Interviewer: What chemical problem does this site pose?

Designer: The target, a DUF2750 domain-containing protein, presents acidic loops and strands beside a partly helical hydrophobic patch. A binder must accommodate both charged groups that are costly to pull out of water and greasy ones that prefer burial. Every structure and binding effect we discuss is computed rather than measured.

Interviewer: The target sequence is: MSDPLDNIAQFTPEQRLSYLVKECILNKQVWILTDQDGCVMLNTEDEDCTPVWPNEDFAKAWATGDWSECEPKAIDLKTWHSRWTQGLEDDDVAIAVFPSENEEGLVISAQEFDFELKTKARK

The starting binder, a nanobody, is: EVQLVESGGGLVQAGGSLRLSCAASGFTFSRFRMDWYRQAPGKQRVVVASIFGDGFIKYSNSVKGRFTISRDNAKNTVYLQMNSLKPEDTAVYYCAAVRFNLFEPSRIYYWGQGTQVTVSS

A model of the two together, with the target as the first chain:
Amino acid sequence: MSDPLDNIAQFTPEQRLSYLVKECILNKQVWILTDQDGCVMLNTEDEDCTPVWPNEDFAKAWATGDWSECEPKAIDLKTWHSRWTQGLEDDDVAIAVFPSENEEGLVISAQEFDFELKTKARK
Amino acid sequence: EVQLVESGGGLVQAGGSLRLSCAASGFTFSRFRMDWYRQAPGKQRVVVASIFGDGFIKYSNSVKGRFTISRDNAKNTVYLQMNSLKPEDTAVYYCAAVRFNLFEPSRIYYWGQGTQVTVSS
């Protein structure tokens, strides 16, 4: 029997969001994909967005084809809350939630993602 | 260094066609969203078409059905096929390359120098 992580492929988009938020809080970081020119930018549901992942391995697994030379990068949660949320909101760039090769995932605002992170955190 | 060089502008009669090209260098072309903008005399620069690295395309309402944006990642070139041209399409047309900046989370635009399109009635 595979471990619980092998069931990720069966997750609904909403379950991918829940998993992403849980892992980002646990590990105190958000994973993005970058190259020398900046962050990956996609268009999903007629919105510009940047994809995020719960860990390095998921981000790296997505980095195929044209993205194969991109590298995962961790942004700590403090920096995400203080700089990334505002920067993404100011430029009207949404979050693509935990995409996989054939699944684009939910698209939510940076403020909505920030709210999920803050309300689900325990102190 | 980043370079974007537009070509293909000129004078054309209303109802005619032109094809603009933008040759790019100095960055990983396939990973950038490429836009065409235009600036009519006395007006602000506005976007008319965008094409993402994955091929997703957006048009402004004023050019939908008349203009076609495309890209050739092997040649680092983006194109704008302009059909059924109107005098209102008269403008300097600019190519732009767009990414989200890693160090200061914000969009970064690189611009070409522009090519003039003039549509006579």
């Amino acid at each position: 029997m595979s471990d619980p992580l092998d069931n990720i492929a069966q997750f609904t988009p909403e379950q991918r969001l829940s998993y992403l938020v849980k892992e980002c809080i646990l590990n105190k970081q958000v994973w993005i994909l970058t190259d020398q020119d900046g962050c990956v930018m996609l268009n999903t549901e007629d919105e510009d967005c940047t994809p995020v992942w719960p860990n390095e391995d998921f981000a790296k697994a997505w980095a195929t084809g044209d993205w194969s030379e991109c590298e995962p990068k961790a942004i700590d949660l403090k920096t995400w809350h203080s700089r990334w949320t505002q920067g993404l909101e100011d430029d009207d760039v949404a979050i693509a939630v935990f995409p996989s090769e054939n699944e684009e995932g939910l698209v939510i605002s940076a403020q909505e993602f920030d709210f999920e992170l803050k309300t689900k955190a325990r102190k | 260094e980043v370079q974007l060089v537009e070509s293909g502008g000129g004078l054309v009669q209303a109802g005619g066609s032109l094809r603009l090209s933008c040759a790019a260098s100095g960055f990983t072309f396939s990973r950038f969203r490429m836009d065409w903008y235009r600036q009519a005399p006395g007006k602000q620069r506005v976007v008319v078409a965008s094409i993402f690295g994955d091929g997703f395309i957006k048009y402004s309402n004023s050019v939908k059905g008349r203009f076609t944006i495309s890209r050739d990642n092997a040649k680092n070139t983006v194109y704008l096929q302009m059909n059924s041209l109107k005098p209102e399409d008269t403008a300097v047309y600019y190519c732009a390359a767009v990414r989200f900046n890693l160090f200061e989370p914000s969009r970064i635009y690189y611009w070409g120098q522009g090519t003039q399109v003039t549509v006579s009635s």

Numbering is sequential along each chain, with no antibody scheme. Would Arg31Trp, in the binder's CDR1 loop, hurt its grip?

Designer: Yes, predicted binding weakens. Arg31 forms salt bridges with target Asp35 and Glu69, hydrogen-bonds to the Asp66 backbone and rests against Trp67 and Cys70. Tryptophan cannot supply that charge, and the variant has no reliable pose.

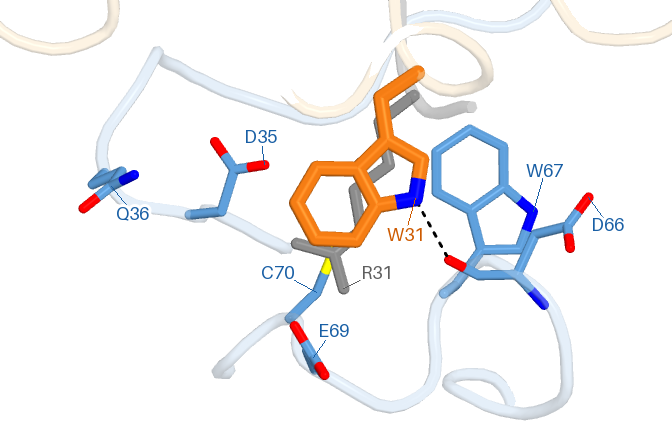
Arg31Trp near target Asp35, Trp67 and Glu69, with the old side chain gray, the new orange and target residues blue. These views use one predicted model apiece and draw its polar contacts as dashes; some don't hold up in repeat predictions, and the text doesn't count them.

Interviewer: Suppose Ser106Asp/Arg107Ser were introduced into CDR3. What would happen?

Designer: Binding is expected to weaken. Ser106 only grazes target Asp91, whereas Arg107 hydrogen-bonds to it and pairs with target Asp48. The variant cannot be placed confidently. Making the loop more negative beside these acids is a plausible cause, though the substitutions aren't separated.

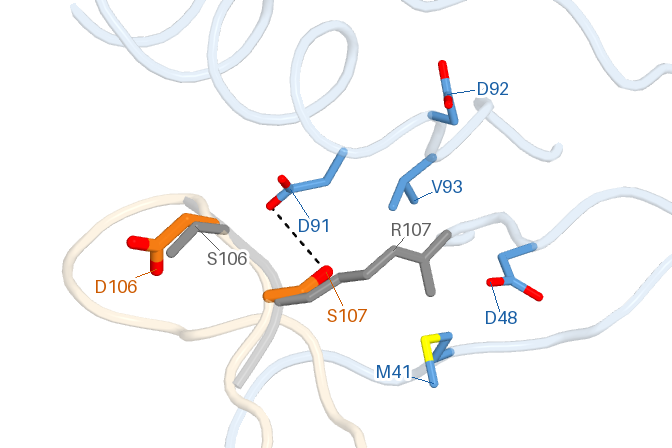
Ser106Asp/Arg107Ser near target Asp48, Asp91 and Asp92.

Interviewer: Does Ser30Asn, in CDR1, leave binding unchanged?

Designer: Yes, the prediction is about the same. Either side chain just brushes target Asp66. The starting design remains the parent, the best so far, on which each round builds.

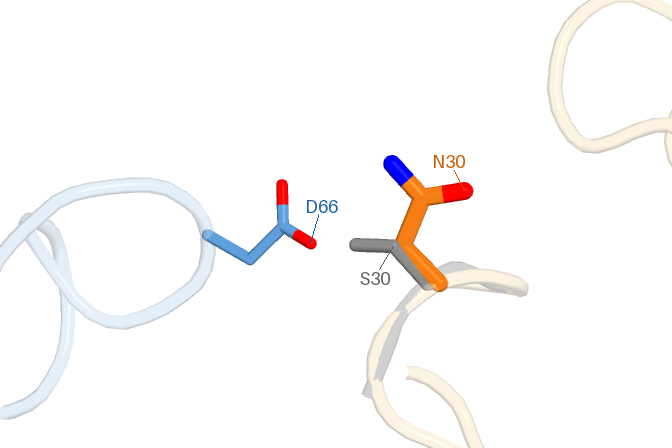
Ser30Asn beside target Asp66.

Interviewer: Would Phe56His/Leu102Val hurt the grip?

Designer: No, it is predicted to improve it, and becomes the parent. In CDR2, His56 keeps phenylalanine's contact with target Asn43 but leaves Asp46. In CDR3, Val102 keeps target Cys39 and Trp84, trading Thr34 and Lys73 for Gly38. A more polar residue may suit position 56's surroundings, but this round cannot assign the credit.

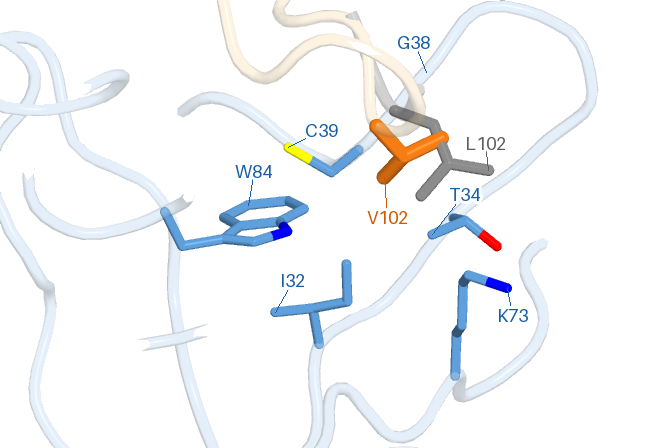
Leu102Val near target Gly38, Cys39, Lys73 and Trp84.

Interviewer: Suppose CDR2 took Lys58Arg. What then?

Designer: Modelled binding improves, and the substitution is carried forward. Arginine preserves lysine's hydrogen bond to the target's Asp46 backbone and adds a salt bridge with Asp48. Its broad guanidinium group probably serves two partners more easily.

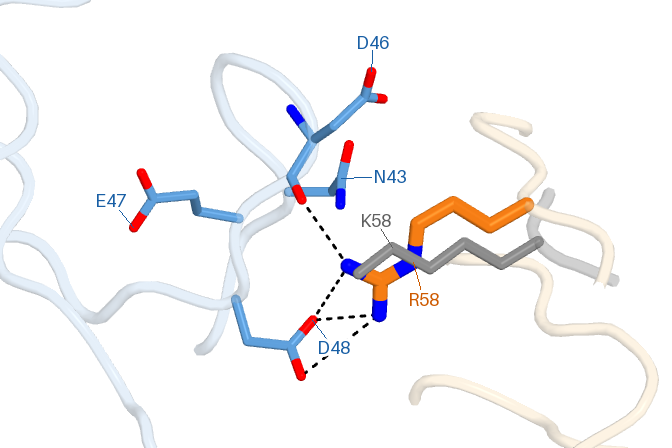
Lys58Arg near target Asp46 and Asp48.

Interviewer: Does Arg31Gly/Phe100Leu leave binding unchanged?

Designer: No, predicted binding falls sharply. Gly31 loses the salt bridges to target Asp35 and Glu69. In CDR3, Leu100 keeps the backbone hydrogen bond with target Cys39 and reaches Thr50, but gives up Trp84, Gly87 and Leu88. Either loss could matter.

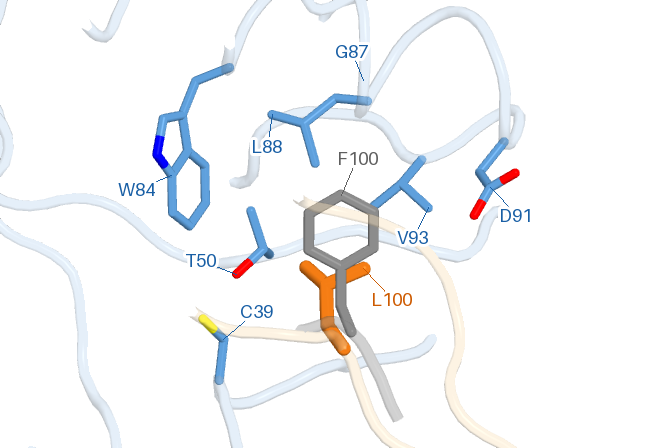
Phe100Leu near target Cys39, Thr50, Trp84 and Leu88.

Interviewer: Would Phe52Leu, in CDR2, loosen the hold?

Designer: Yes, computed binding weakens. Both residues lie against target Leu42 and Asn43, so their own contacts don't explain it, although binder His56 loses a hydrogen bond to target Asp46.

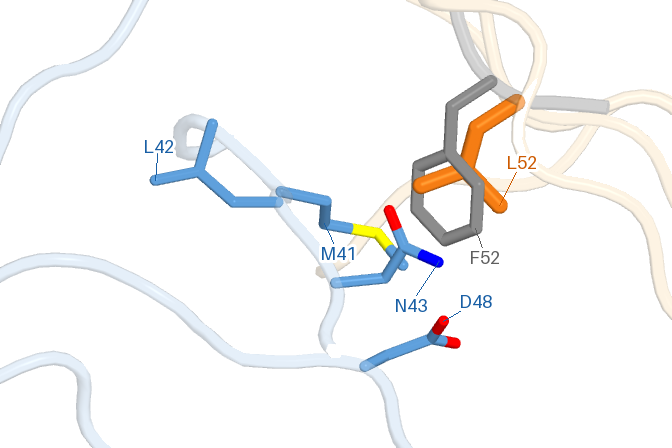
Phe52Leu beside target Leu42 and Asn43.

Interviewer: Suppose Ser30Arg were introduced. How would binding respond?

Designer: Little change is predicted, so the parent stays. Arginine forms a salt bridge with target Asp66, which serine hardly reaches. Perhaps that pairing only repays the cost of desolvating and ordering a long side chain.

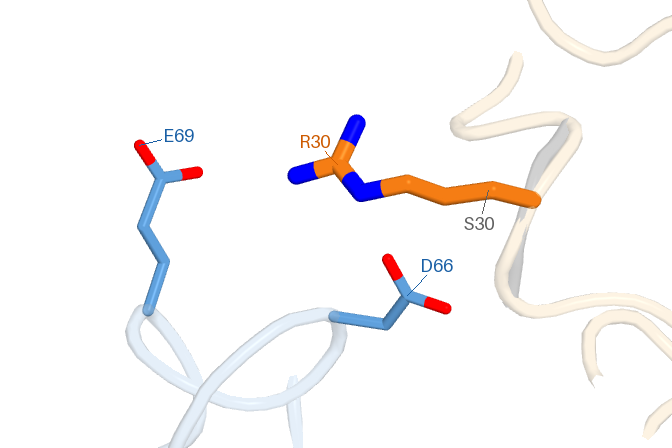
Ser30Arg near target Asp66 and Glu69.

Interviewer: Does Arg31Gln leave binding as it is?

Designer: No, predicted binding drops steeply, and no dependable pose emerges. Glutamine can hydrogen-bond, but it is shorter and neutral, so cannot replace the salt bridges to target Asp35 and Glu69. Together with the tryptophan result, this suggests that charge and reach matter here.

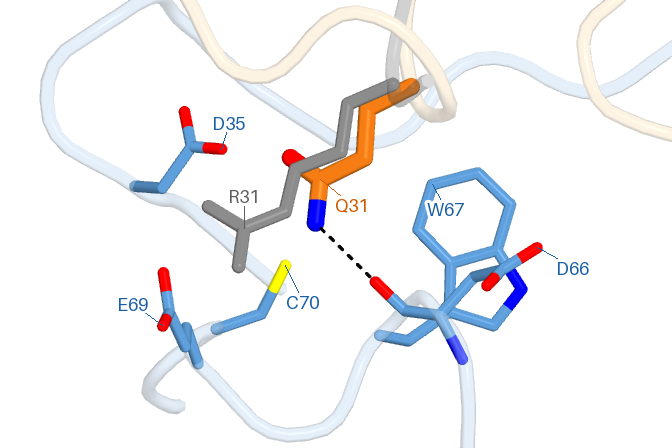
Arg31Gln near target Asp35, Asp66 and Glu69.

Interviewer: Would Pro105Gly, in CDR3, hurt the grip?

Designer: No, it is expected to improve it, giving a new parent. Proline leans on target Arg83 and Trp84, while glycine makes no lasting contact. Elsewhere, binder Thr28, Phe100 and Asn101 gain contacts with target Gln36, Thr50 and Gly38 respectively, though His56 loses hydrogen bonds and Phe100 leaves target Trp84. A more flexible loop may settle better, but the contacts alone don't establish why.

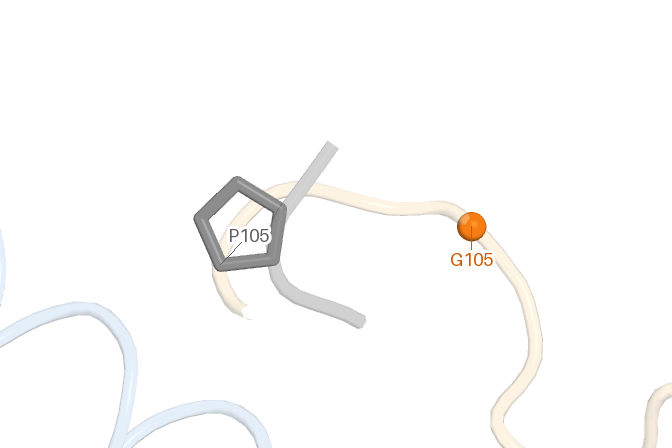
Pro105Gly, with the old binder laid onto the new pose and no target residue close enough to draw.

Interviewer: Suppose the binder carried Arg31Tyr/Arg99Asn. What would follow?

Designer: Far weaker predicted binding, with no trustworthy pose. Both arginines pair with target Asp35, and Arg99, in CDR3, also hydrogen-bonds to the backbone of target Gly38 and Cys39. Neutral replacements presumably dismantle that network, though their shares are unknown.

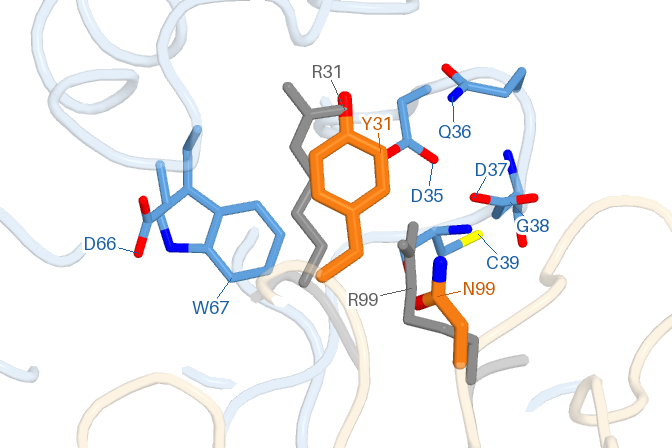
Arg31Tyr/Arg99Asn laid onto the earlier design's pose, near target Asp35, Gly38 and Cys39.

Interviewer: Does Thr28Ile/Phe32Tyr, in CDR1, leave binding unchanged?

Designer: No, modelled binding is much worse, and the variant's placement is uncertain. Isoleucine lacks the hydroxyl with which Thr28 bonds to target Gln36, while tyrosine adds one to a ring lying against target Asp37. Either could disturb the fit.

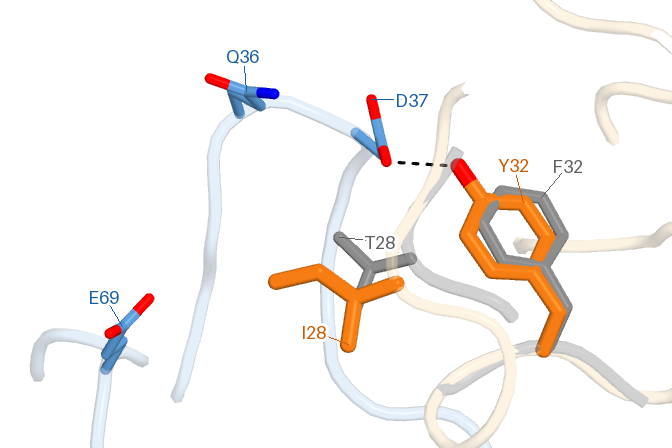
Thr28Ile/Phe32Tyr near target Gln36 and Asp37.

Interviewer: Would His56Ser weaken the hold?

Designer: No, predicted binding improves, and this becomes the parent. Histidine merely rests against target Asn43 in the preceding design, whereas serine also hydrogen-bonds to it. Binder Arg58 gains contact with target Glu47 too. A small polar residue seems to fit this spot.

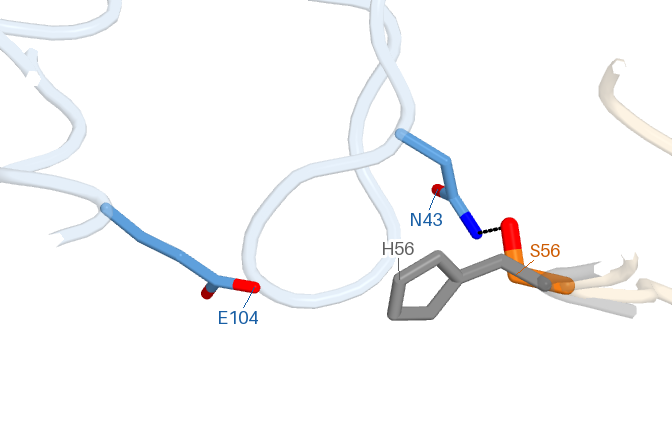
His56Ser beside target Asn43.

Interviewer: Suppose Phe100Trp were introduced. What would happen?

Designer: Binding is expected to weaken greatly. Tryptophan keeps the backbone hydrogen bond with target Cys39 and still touches Leu88 and Val93. It gains target Trp84 and a hydrogen bond to Asp91, but leaves Met41 and Thr50, and binder Thr28 loses its bond to target Gln36. The larger ring may not fit where phenylalanine sits, shifting the binder.

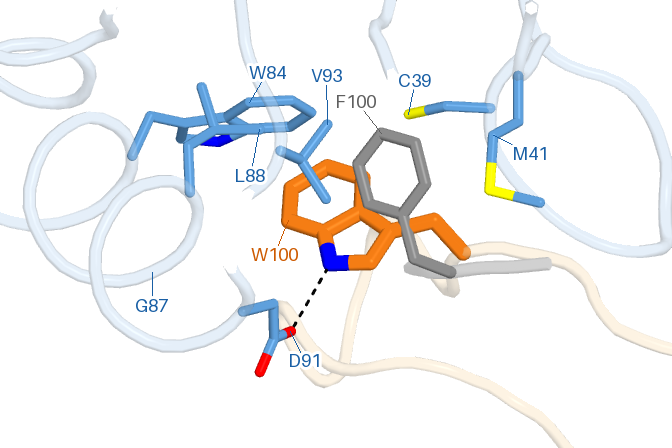
Phe100Trp near target Cys39, Met41, Trp84 and Asp91.

Interviewer: Does Ser56Phe, which restores the original residue, leave binding unchanged?

Designer: No, predicted binding falls a long way. The ring spreads over target Asn43, Thr44 and Glu45, but binder positions 56 and 58 both lose their hydrogen bonds to Asn43. Broader contact apparently cannot make up for covering polar groups with a hydrophobic ring.

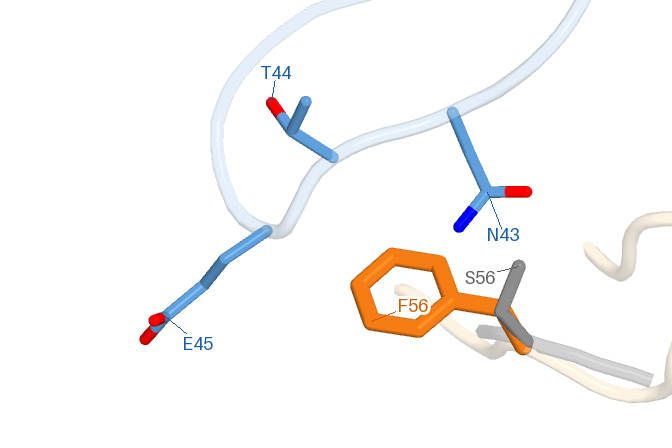
Ser56Phe near target Asn43, Thr44 and Glu45.

Interviewer: Would Val102Leu, another reversion, hurt the grip?

Designer: No, computed binding holds about steady, and the parent keeps valine. Both residues touch target Trp84 and Leu88. Leucine adds target Gly87 and bonds through its backbone to Arg83, with no evident benefit. That hints that position 56 drives the gain from Phe56His/Leu102Val, though the surrounding sequence now differs.

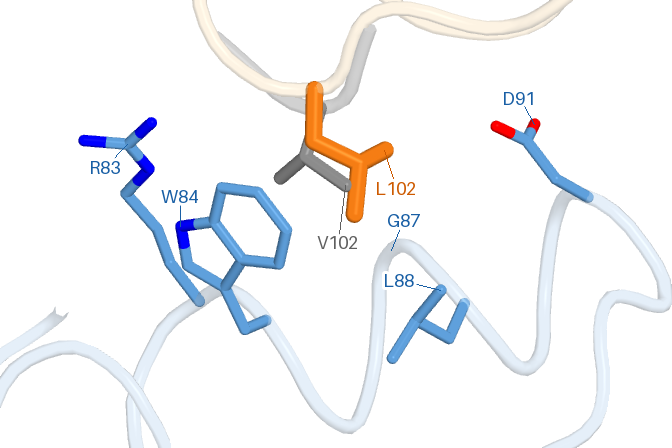
Val102Leu near target Arg83, Trp84, Gly87 and Leu88.

Interviewer: Suppose the binder took Arg58Lys/Phe103Asp. What then?

Designer: Predicted binding weakens. Lysine contacts target Asp46, but gives up arginine's salt bridge with Asp48 and hydrogen bond to Asn43. In CDR3, Phe103 nestles against target Ile75, Arg83 and Trp84, whereas aspartate offers only a backbone hydrogen bond to Trp84. Lost charge pairing and lost hydrophobic contact could both contribute.

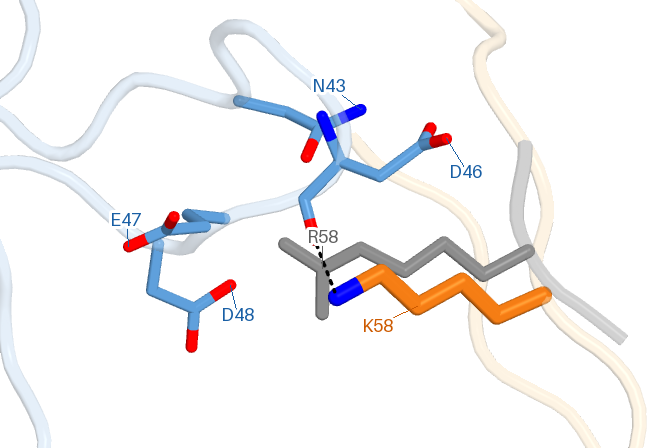
Arg58Lys near target Asn43, Asp46, Glu47 and Asp48.

Interviewer: Which design is best overall?

Designer: The one carrying Phe56Ser/Lys58Arg/Leu102Val/Pro105Gly. It is predicted to bind far better than the start, with a confidently modelled interface. Its sequence is: EVQLVESGGGLVQAGGSLRLSCAASGFTFSRFRMDWYRQAPGKQRVVVASIFGDGSIRYSNSVKGRFTISRDNAKNTVYLQMNSLKPEDTAVYYCAAVRFNVFEGSRIYYWGQGTQVTVSS

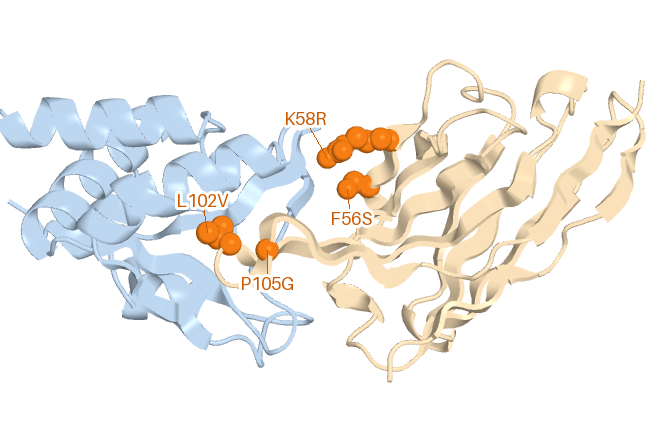
The whole final complex, with the target pale blue, the binder pale orange and the side chains that differ from the start as orange spheres.

Interviewer: So what does this target want from a binder?

Designer: The predictions favor arginines facing its acids: binder Arg31 and Arg99 at target Asp35, and binder Arg58 and Arg107 at target Asp48. Single substitutions support positions 31 and 58, while the evidence for 99 and 107 comes from paired changes. Binder Arg33 also pairs with target Asp48, but is untested. Extra charge at position 30 brings no clear gain.

They also favor phenylalanine at binder positions 52 and 100, and probably 103, with either valine or leucine at 102 against the hydrophobic patch. Position 56 does best with a small hydrogen-bonding side chain for target Asn43, and 105 with glycine rather than proline. Binder Thr28 and Phe32 are safest kept together. The predictions argue against neutralizing the interface arginines, putting acids in this stretch of CDR3, enlarging the ring at 100 or placing a hydrophobic ring at 56.